# Designing an antibody Fv against an HPr-rel-A system PqqD family protein

A tryptophan on a strand near the N-terminus is the landmark of this site. The target, an HPr-rel-A system PqqD family protein from Betaproteobacteria, presents it alongside a phenylalanine from another strand and a helical surface of aromatic, acidic and amide side chains.

Target: MKWQVIPDQVVNCCSWDDEFVFYNKLSGDTHLLDSTATQILLELRQSPLNVLSLTEVLAPRLQAKMVTYEEFFFQIEHLLNELNTLGLIEFS

Starting Fv: VH: EVKLEESGGGLVQPGGSMKLSCVASGFTFNDYLMNWVRQSPEKGLEWVAEIFILGGKVGTHYAESVKGRFTISRDDSKSSVYLQMNNLRPEDTGIYYCTRYDSSAFDYWGQGTLVTVSA VL: DIVLTQSPASLAVSLGQRATISCRASESDKKSLTTVVNWFQQKPGQPPKLLIYSTSNLASGVPARFSGSGSGTDFSLNIHPMEEDDIAMYFCQQRLKRIITFGGGTKLEIK

Here is the predicted structure of the unmutated complex.
Amino acid sequence: MKWQVIPDQVVNCCSWDDEFVFYNKLSGDTHLLDSTATQILLELRQSPLNVLSLTEVLAPRLQAKMVTYEEFFFQIEHLLNELNTLGLIEFS
Amino acid sequence: EVKLEESGGGLVQPGGSMKLSCVASGFTFNDYLMNWVRQSPEKGLEWVAEIFILGGKVGTHYAESVKGRFTISRDDSKSSVYLQMNNLRPEDTGIYYCTRYDSSAFDYWGQGTLVTVSA
Amino acid sequence: DIVLTQSPASLAVSLGQRATISCRASESDKKSLTTVVNWFQQKPGQPPKLLIYSTSNLASGVPARFSGSGSGTDFSLNIHPMEEDDIAMYFCQQRLKRIITFGGGTKLEIK
């Protein structure tokens, strides 16, 4: 199974400092996402990915010097659950 | 179609050893965390071990109850996961499922293989 | 260290009525991570089947009469209306980093 952005319902409207504002058409909610959550959402808009694939893609760009790949994996998993709770992503 | 097929279960004496196998098909094997979960009437579902590849390295996690006795391994060329079980105890008795973990869910399970540890 | 306590251990519900199964996570994830649970259905002679992921999301092919809710340490699975096909064991499950824990299970029957 893979995560995907909920089809046709999530629109980004503005950005600054590698953060984006996202609008959910179904809920009417607006979300400001930090840099890591924004990058997750942008990758999932391009194609559905699972947590391992997201970690492999994002770690070279975003990994802090004191964070292992495994620790980053758990951070990504946590953020995926948050994005799902916000109504932005689902399993594909 | 995703499929997971376990094998290698049977009867074994306490203190004995056994190796379980799981053959996976229908998905890109390296993209997932592969797991063993066991089930007994007494303890219900109990996670046992996990194996994955991340950053070019093999990672493993073990339940505390099996640490030091069980070893999970993989053979990517065969899309297979193994569980080497040593120094088996009666409380290790149960149905052992191979299951795939993705993000926050165990989304596919095999049919299980029965392990009985008894004199 | 994490314990998932399901209640009740056994539940009988009349056809068409609401079944509610509770799952409580042991206190103190001091790392302030958001906690979610998954729910599994298991029928006799079969492996567990994913019903609900990430607390409230229906897995593919799961009927809309199933729903999940909760936050923090308290989670529930609801089935409404109850149907004969829903006779099964139900398990909650949680992951906190390396630790993966299942609830003790709830047996659901027709009253």

All structures and outcomes here are computed rather than measured, so a change in binding means a change in how a model judges the predicted interface. Numbering runs sequentially along each chain, with no antibody scheme. Binder residues are marked heavy-chain or light-chain, and each step starts from the parent, the best design so far.

## CDR-H3 and CDR-H2

Step 1 combines heavy-chain Y to L at position 101 with light-chain T to S at position 34, and the modelled interaction gets weaker. The tyrosine lies against target E77 and hydrogen-bonds to it, while the threonine bonds to target E82 and, through its backbone, H78. Neither replacement keeps a steady contact, so either loss could be responsible.

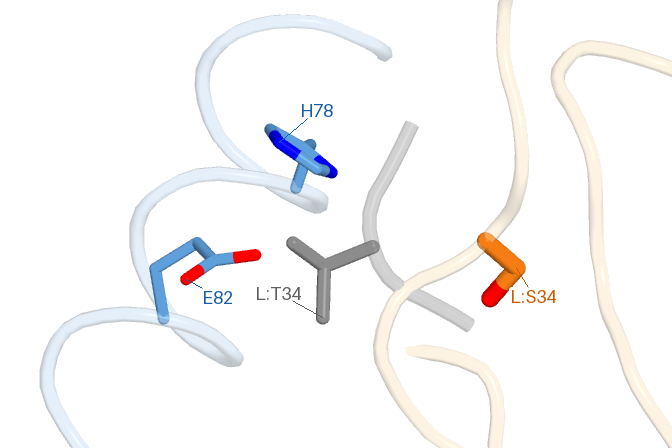
Light-chain T to S at position 34, with the old side chain gray, the new one orange, and target H78 and E82 blue. In every panel, a dashed line is a polar contact in that particular model; some don't hold up in repeat predictions, and the text doesn't count them.

Step 2, heavy-chain S to N at position 103, is predicted to strengthen binding. Like serine, asparagine hydrogen-bonds to target W3 and rests against W3 and F91. It gives up target V51 but adds a hydrogen bond to N81. The amide's longer reach may explain the gain, though nearby packing also shifts. This becomes the parent.

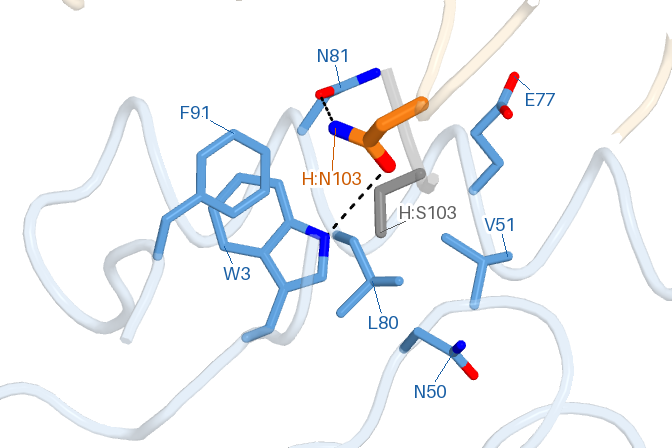
Heavy-chain S to N at position 103, among target W3, V51, N81 and F91.

In step 3, heavy-chain L to V at position 54 is computed to be strongly unfavorable. Leucine covers target Y69, E70 and F73, whereas with valine the model finds no reliable placement for the Fv. The shorter, beta-branched side chain probably cannot span this largely aromatic patch.

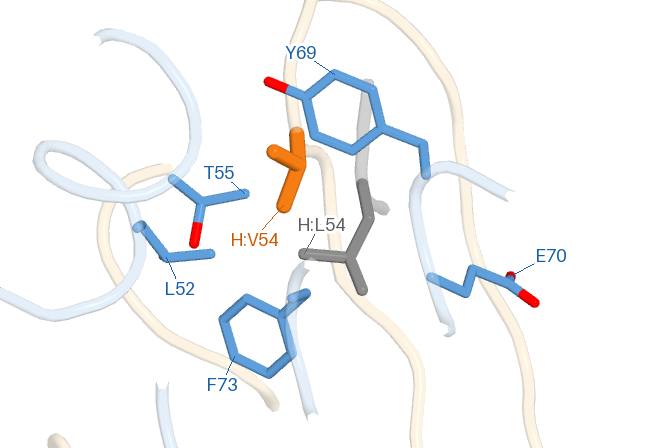
Heavy-chain L to V at position 54, with target Y69, E70 and F73.

Step 4 makes heavy-chain D to G at position 102 and N to S at position 103, and the modelled interaction gets much weaker. Glycine loses the aspartate's packing and hydrogen bond with target M1. Serine bonds to the M1 backbone in place of target W3 and N81, and the Fv shifts. A more flexible loop may contribute, but the mutations' effects cannot be separated.

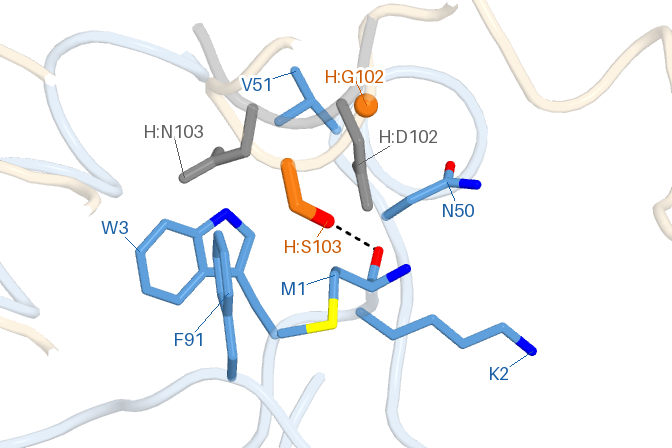
Heavy-chain D to G at position 102 and N to S at position 103 near target M1, W3 and F91, with the old binder laid onto the new pose.

Step 5, heavy-chain D to L at position 31 with N to Y at position 103, is predicted to destabilize the complex severely. In the parent, the aspartate touches target L52 and the asparagine sits against W3 and F91. The variant has no trustworthy docking. Crowding by tyrosine is plausible, although leucine may share the blame.

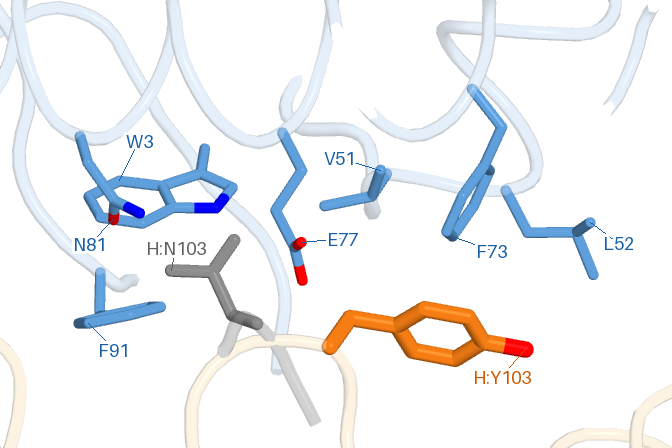
Heavy-chain N to Y at position 103, with target W3, N81 and F91.

## The light-chain loops and neighboring CDR-H3

With step 6, light-chain T to D at position 34, predicted binding weakens. Threonine leans on target E82 and makes a backbone hydrogen bond to H78, while aspartate only grazes H78. Repulsion from the E82 carboxylate is a likely cause.

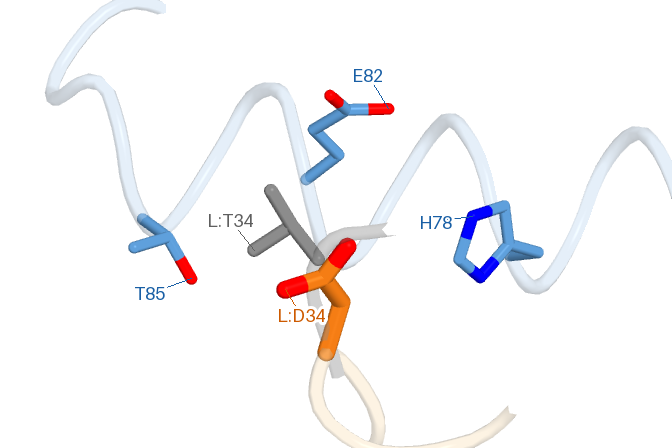
Light-chain T to D at position 34, beside target H78, E82 and T85.

Step 7 pairs heavy-chain Y to L at position 101 with light-chain R to V at position 98 and is computed to be highly unfavorable. Aliphatic side chains can replace neither the tyrosine's hydrogen bond to target E77 nor the arginine's salt bridge to E70. No dependable complex emerges, perhaps because both acids lose a polar partner together.

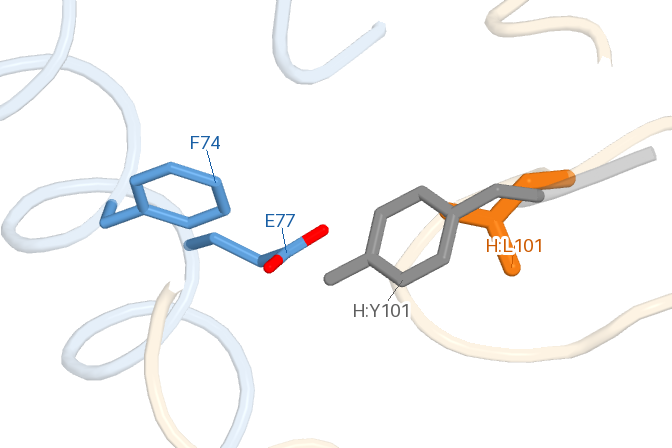
Heavy-chain Y to L at position 101, with target F74 and E77.

In step 8, light-chain S to L at position 54 is predicted to weaken binding greatly. Serine's hydrogen bonds to target N81 and N84 give way to packing against W3 and N81. This spot appears to suit a bulky hydrophobe poorly, even one that reaches the tryptophan.

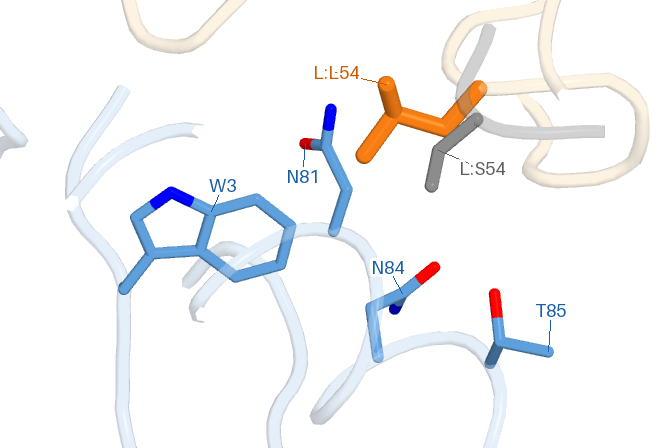
Light-chain S to L at position 54, near target W3, N81 and N84.

Step 9 brings heavy-chain D to I at position 102 and N to Y at position 103, and the modelled interaction gets far weaker. The parent residues hydrogen-bond to target M1, W3 and N81, and the variant cannot be placed with confidence. As in step 5, tyrosine is a suspect but is not tested alone.

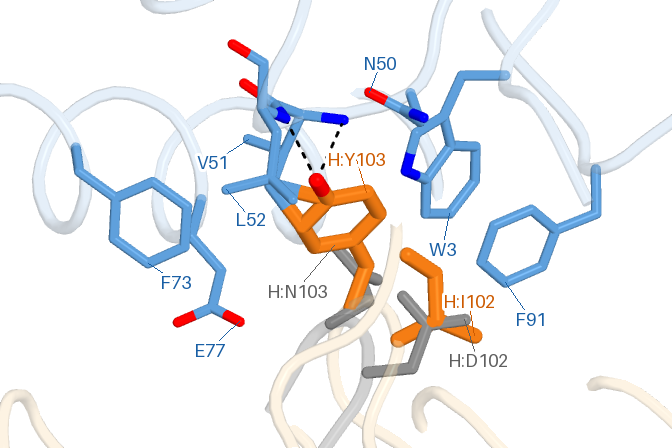
Heavy-chain D to I at position 102 and N to Y at position 103, with target W3, V51 and F91.

Step 10, heavy-chain Y to K at position 101 plus light-chain L to G at position 33, is predicted to destabilize the complex markedly. Lysine forms a salt bridge with target E77, and glycine brushes H78, much as leucine does, along with E82. The charge pair seemingly fails to make up for the lost ring, a looser light-chain loop, or both.

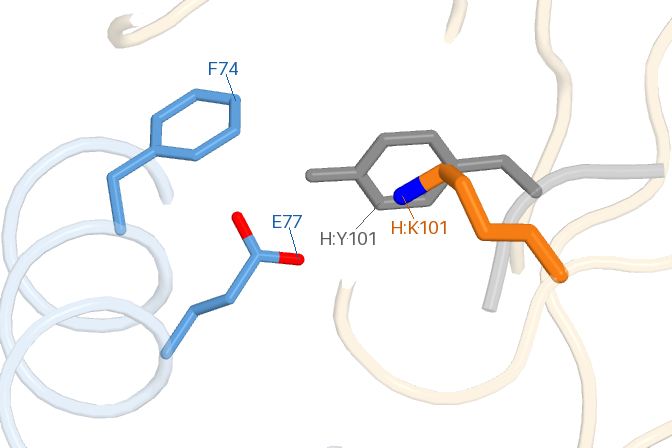
Heavy-chain Y to K at position 101, beside target F74 and E77.

## The light-chain framework and the rim

Step 11 combines light-chain Y to R at position 53 with I to T at position 99, and is computed to be favorable. Arginine keeps the tyrosine's contact with target F91, and position 99 has no lasting target contact either way. Light-chain N57 now also meets F91, while light-chain S54 loses its bond to target N84. These changes do not clearly explain the gain. Both mutations carry forward.

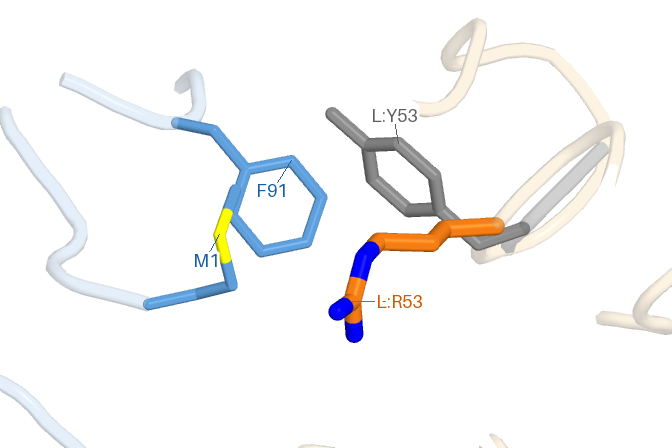
Light-chain Y to R at position 53, with target M1 and F91.

Step 12, heavy-chain D to E at position 31, leaves predicted binding about the same. Contact with target L52 becomes marginal, suggesting that little depends on it. The parent keeps aspartate.

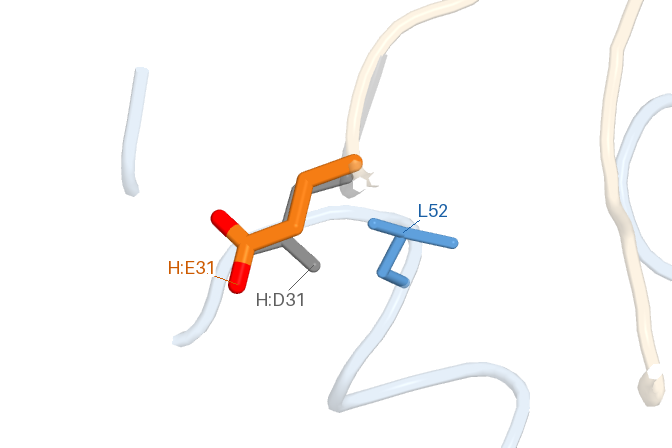
Heavy-chain D to E at position 31, next to target L52.

In step 13, light-chain T to V at position 35 makes the modelled interaction weaker. Threonine only skims target H78, and valine has no steady contact. That small loss hardly explains the result, though the hydroxyl might help shape the loop.

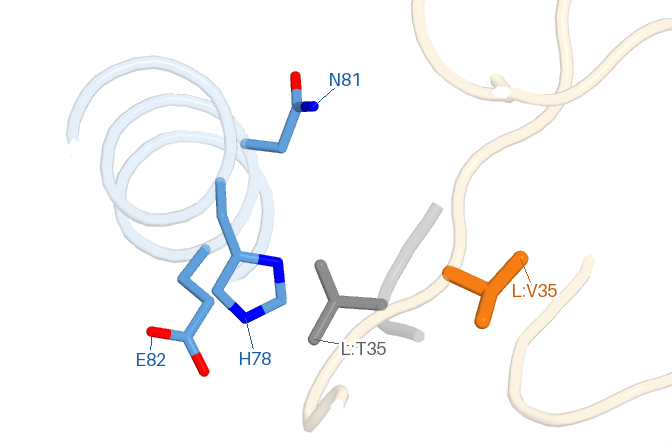
Light-chain T to V at position 35, near target H78, N81 and E82.

Step 14, light-chain V to S at position 36 with R to Q at position 98, is computed to be neutral. Packing against target N81 fades, and the arginine's contact with E70, already faint in this parent, disappears. Neither seems essential here, and the parent stays.

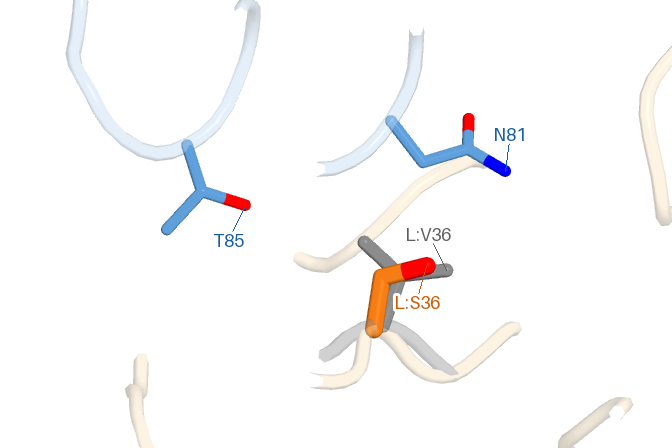
Light-chain V to S at position 36, with target N81 and T85.

After step 15, heavy-chain G to S at position 55, the modelled interaction is essentially unchanged. Serine settles against target Y69, which glycine scarcely reaches, but the added contact brings no evident benefit and the mutation is not kept.

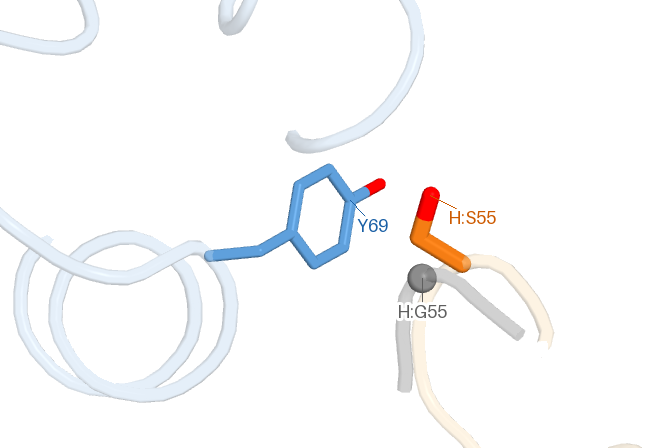
Heavy-chain G to S at position 55, beside target Y69.

## CDR-L2 and CDR-H3 around target W3

Step 16 joins heavy-chain F to L at position 106 with light-chain S to G at position 54, and is predicted to stabilize the complex. Neither residue at 106 steadily contacts the target. Glycine gives up serine's hydrogen bond to target N81 and just grazes N84, so direct contacts do not account for the gain. Limited room at light-chain 54 would fit both this result and step 8, but internal repacking at heavy-chain 106 could also matter. Both mutations enter the parent.

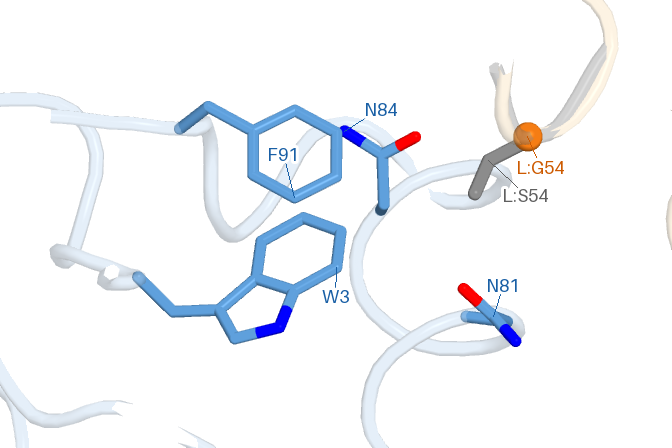
Light-chain S to G at position 54, among target W3, N81, N84 and F91.

Step 17, heavy-chain N to S at position 103, has no clear effect on predicted binding. Serine loses the bond and packing with target W3 and lies against M1 and F91. Meanwhile, heavy-chain S104 gains a hydrogen bond to target N81, and light-chain R98 regains its salt bridge with E70. These may compensate, which would make asparagine's advantage in step 2 dependent on its surroundings. The parent retains asparagine.

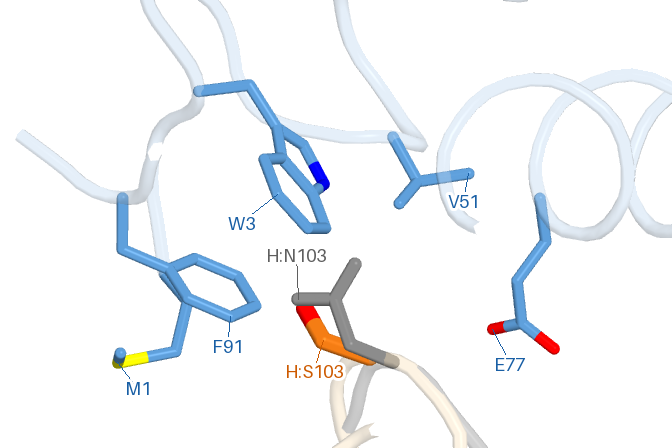
Heavy-chain N to S at position 103, with target M1, W3 and F91.

## The whole interface

The best design is the one from step 16, carrying heavy-chain N103 and L106 with light-chain R53, G54 and T99. Its modelled interaction is much stronger than the starting Fv's, and its interface is predicted with moderate confidence.

Final Fv: VH: EVKLEESGGGLVQPGGSMKLSCVASGFTFNDYLMNWVRQSPEKGLEWVAEIFILGGKVGTHYAESVKGRFTISRDDSKSSVYLQMNNLRPEDTGIYYCTRYDNSALDYWGQGTLVTVSA VL: DIVLTQSPASLAVSLGQRATISCRASESDKKSLTTVVNWFQQKPGQPPKLLIRGTSNLASGVPARFSGSGSGTDFSLNIHPMEEDDIAMYFCQQRLKRTITFGGGTKLEIK

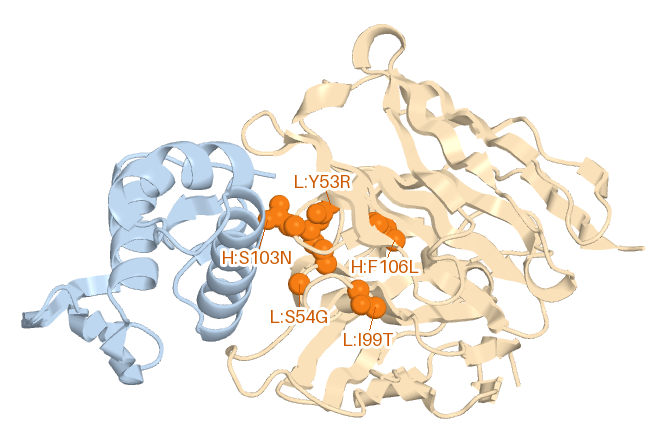
The final complex, with the target pale blue, the binder pale orange, and side chains that differ from the start as orange spheres.

Around target M1, W3 and F91, the predictions favor compact polar residues in CDR-H3: heavy-chain D102 bonding to the M1 backbone, and heavy-chain N103 bonding to W3, with serine comparable in the final background. Light-chain R53 and N57 cover target F91, and light-chain position 54 does best when small.

On the helices, they favor heavy-chain L54 reaching across target Y69 and F73, and heavy-chain Y101 offering both a ring and a hydrogen bond at target F74 and E77, although that tyrosine is only ever changed alongside another residue. Threonine is preferred at light-chain 34 and 35. Heavy-chain 31 and 55 and light-chain 36 and 98 tolerate the polar replacements tried.

The clearest computed warnings are against shortening heavy-chain L54, adding hydrophobic bulk at light-chain 54, and placing an acid at light-chain 34 beside target E82. Paired mutations also argue, less directly, against tyrosine at heavy-chain 103 and against giving up heavy-chain Y101 or D102.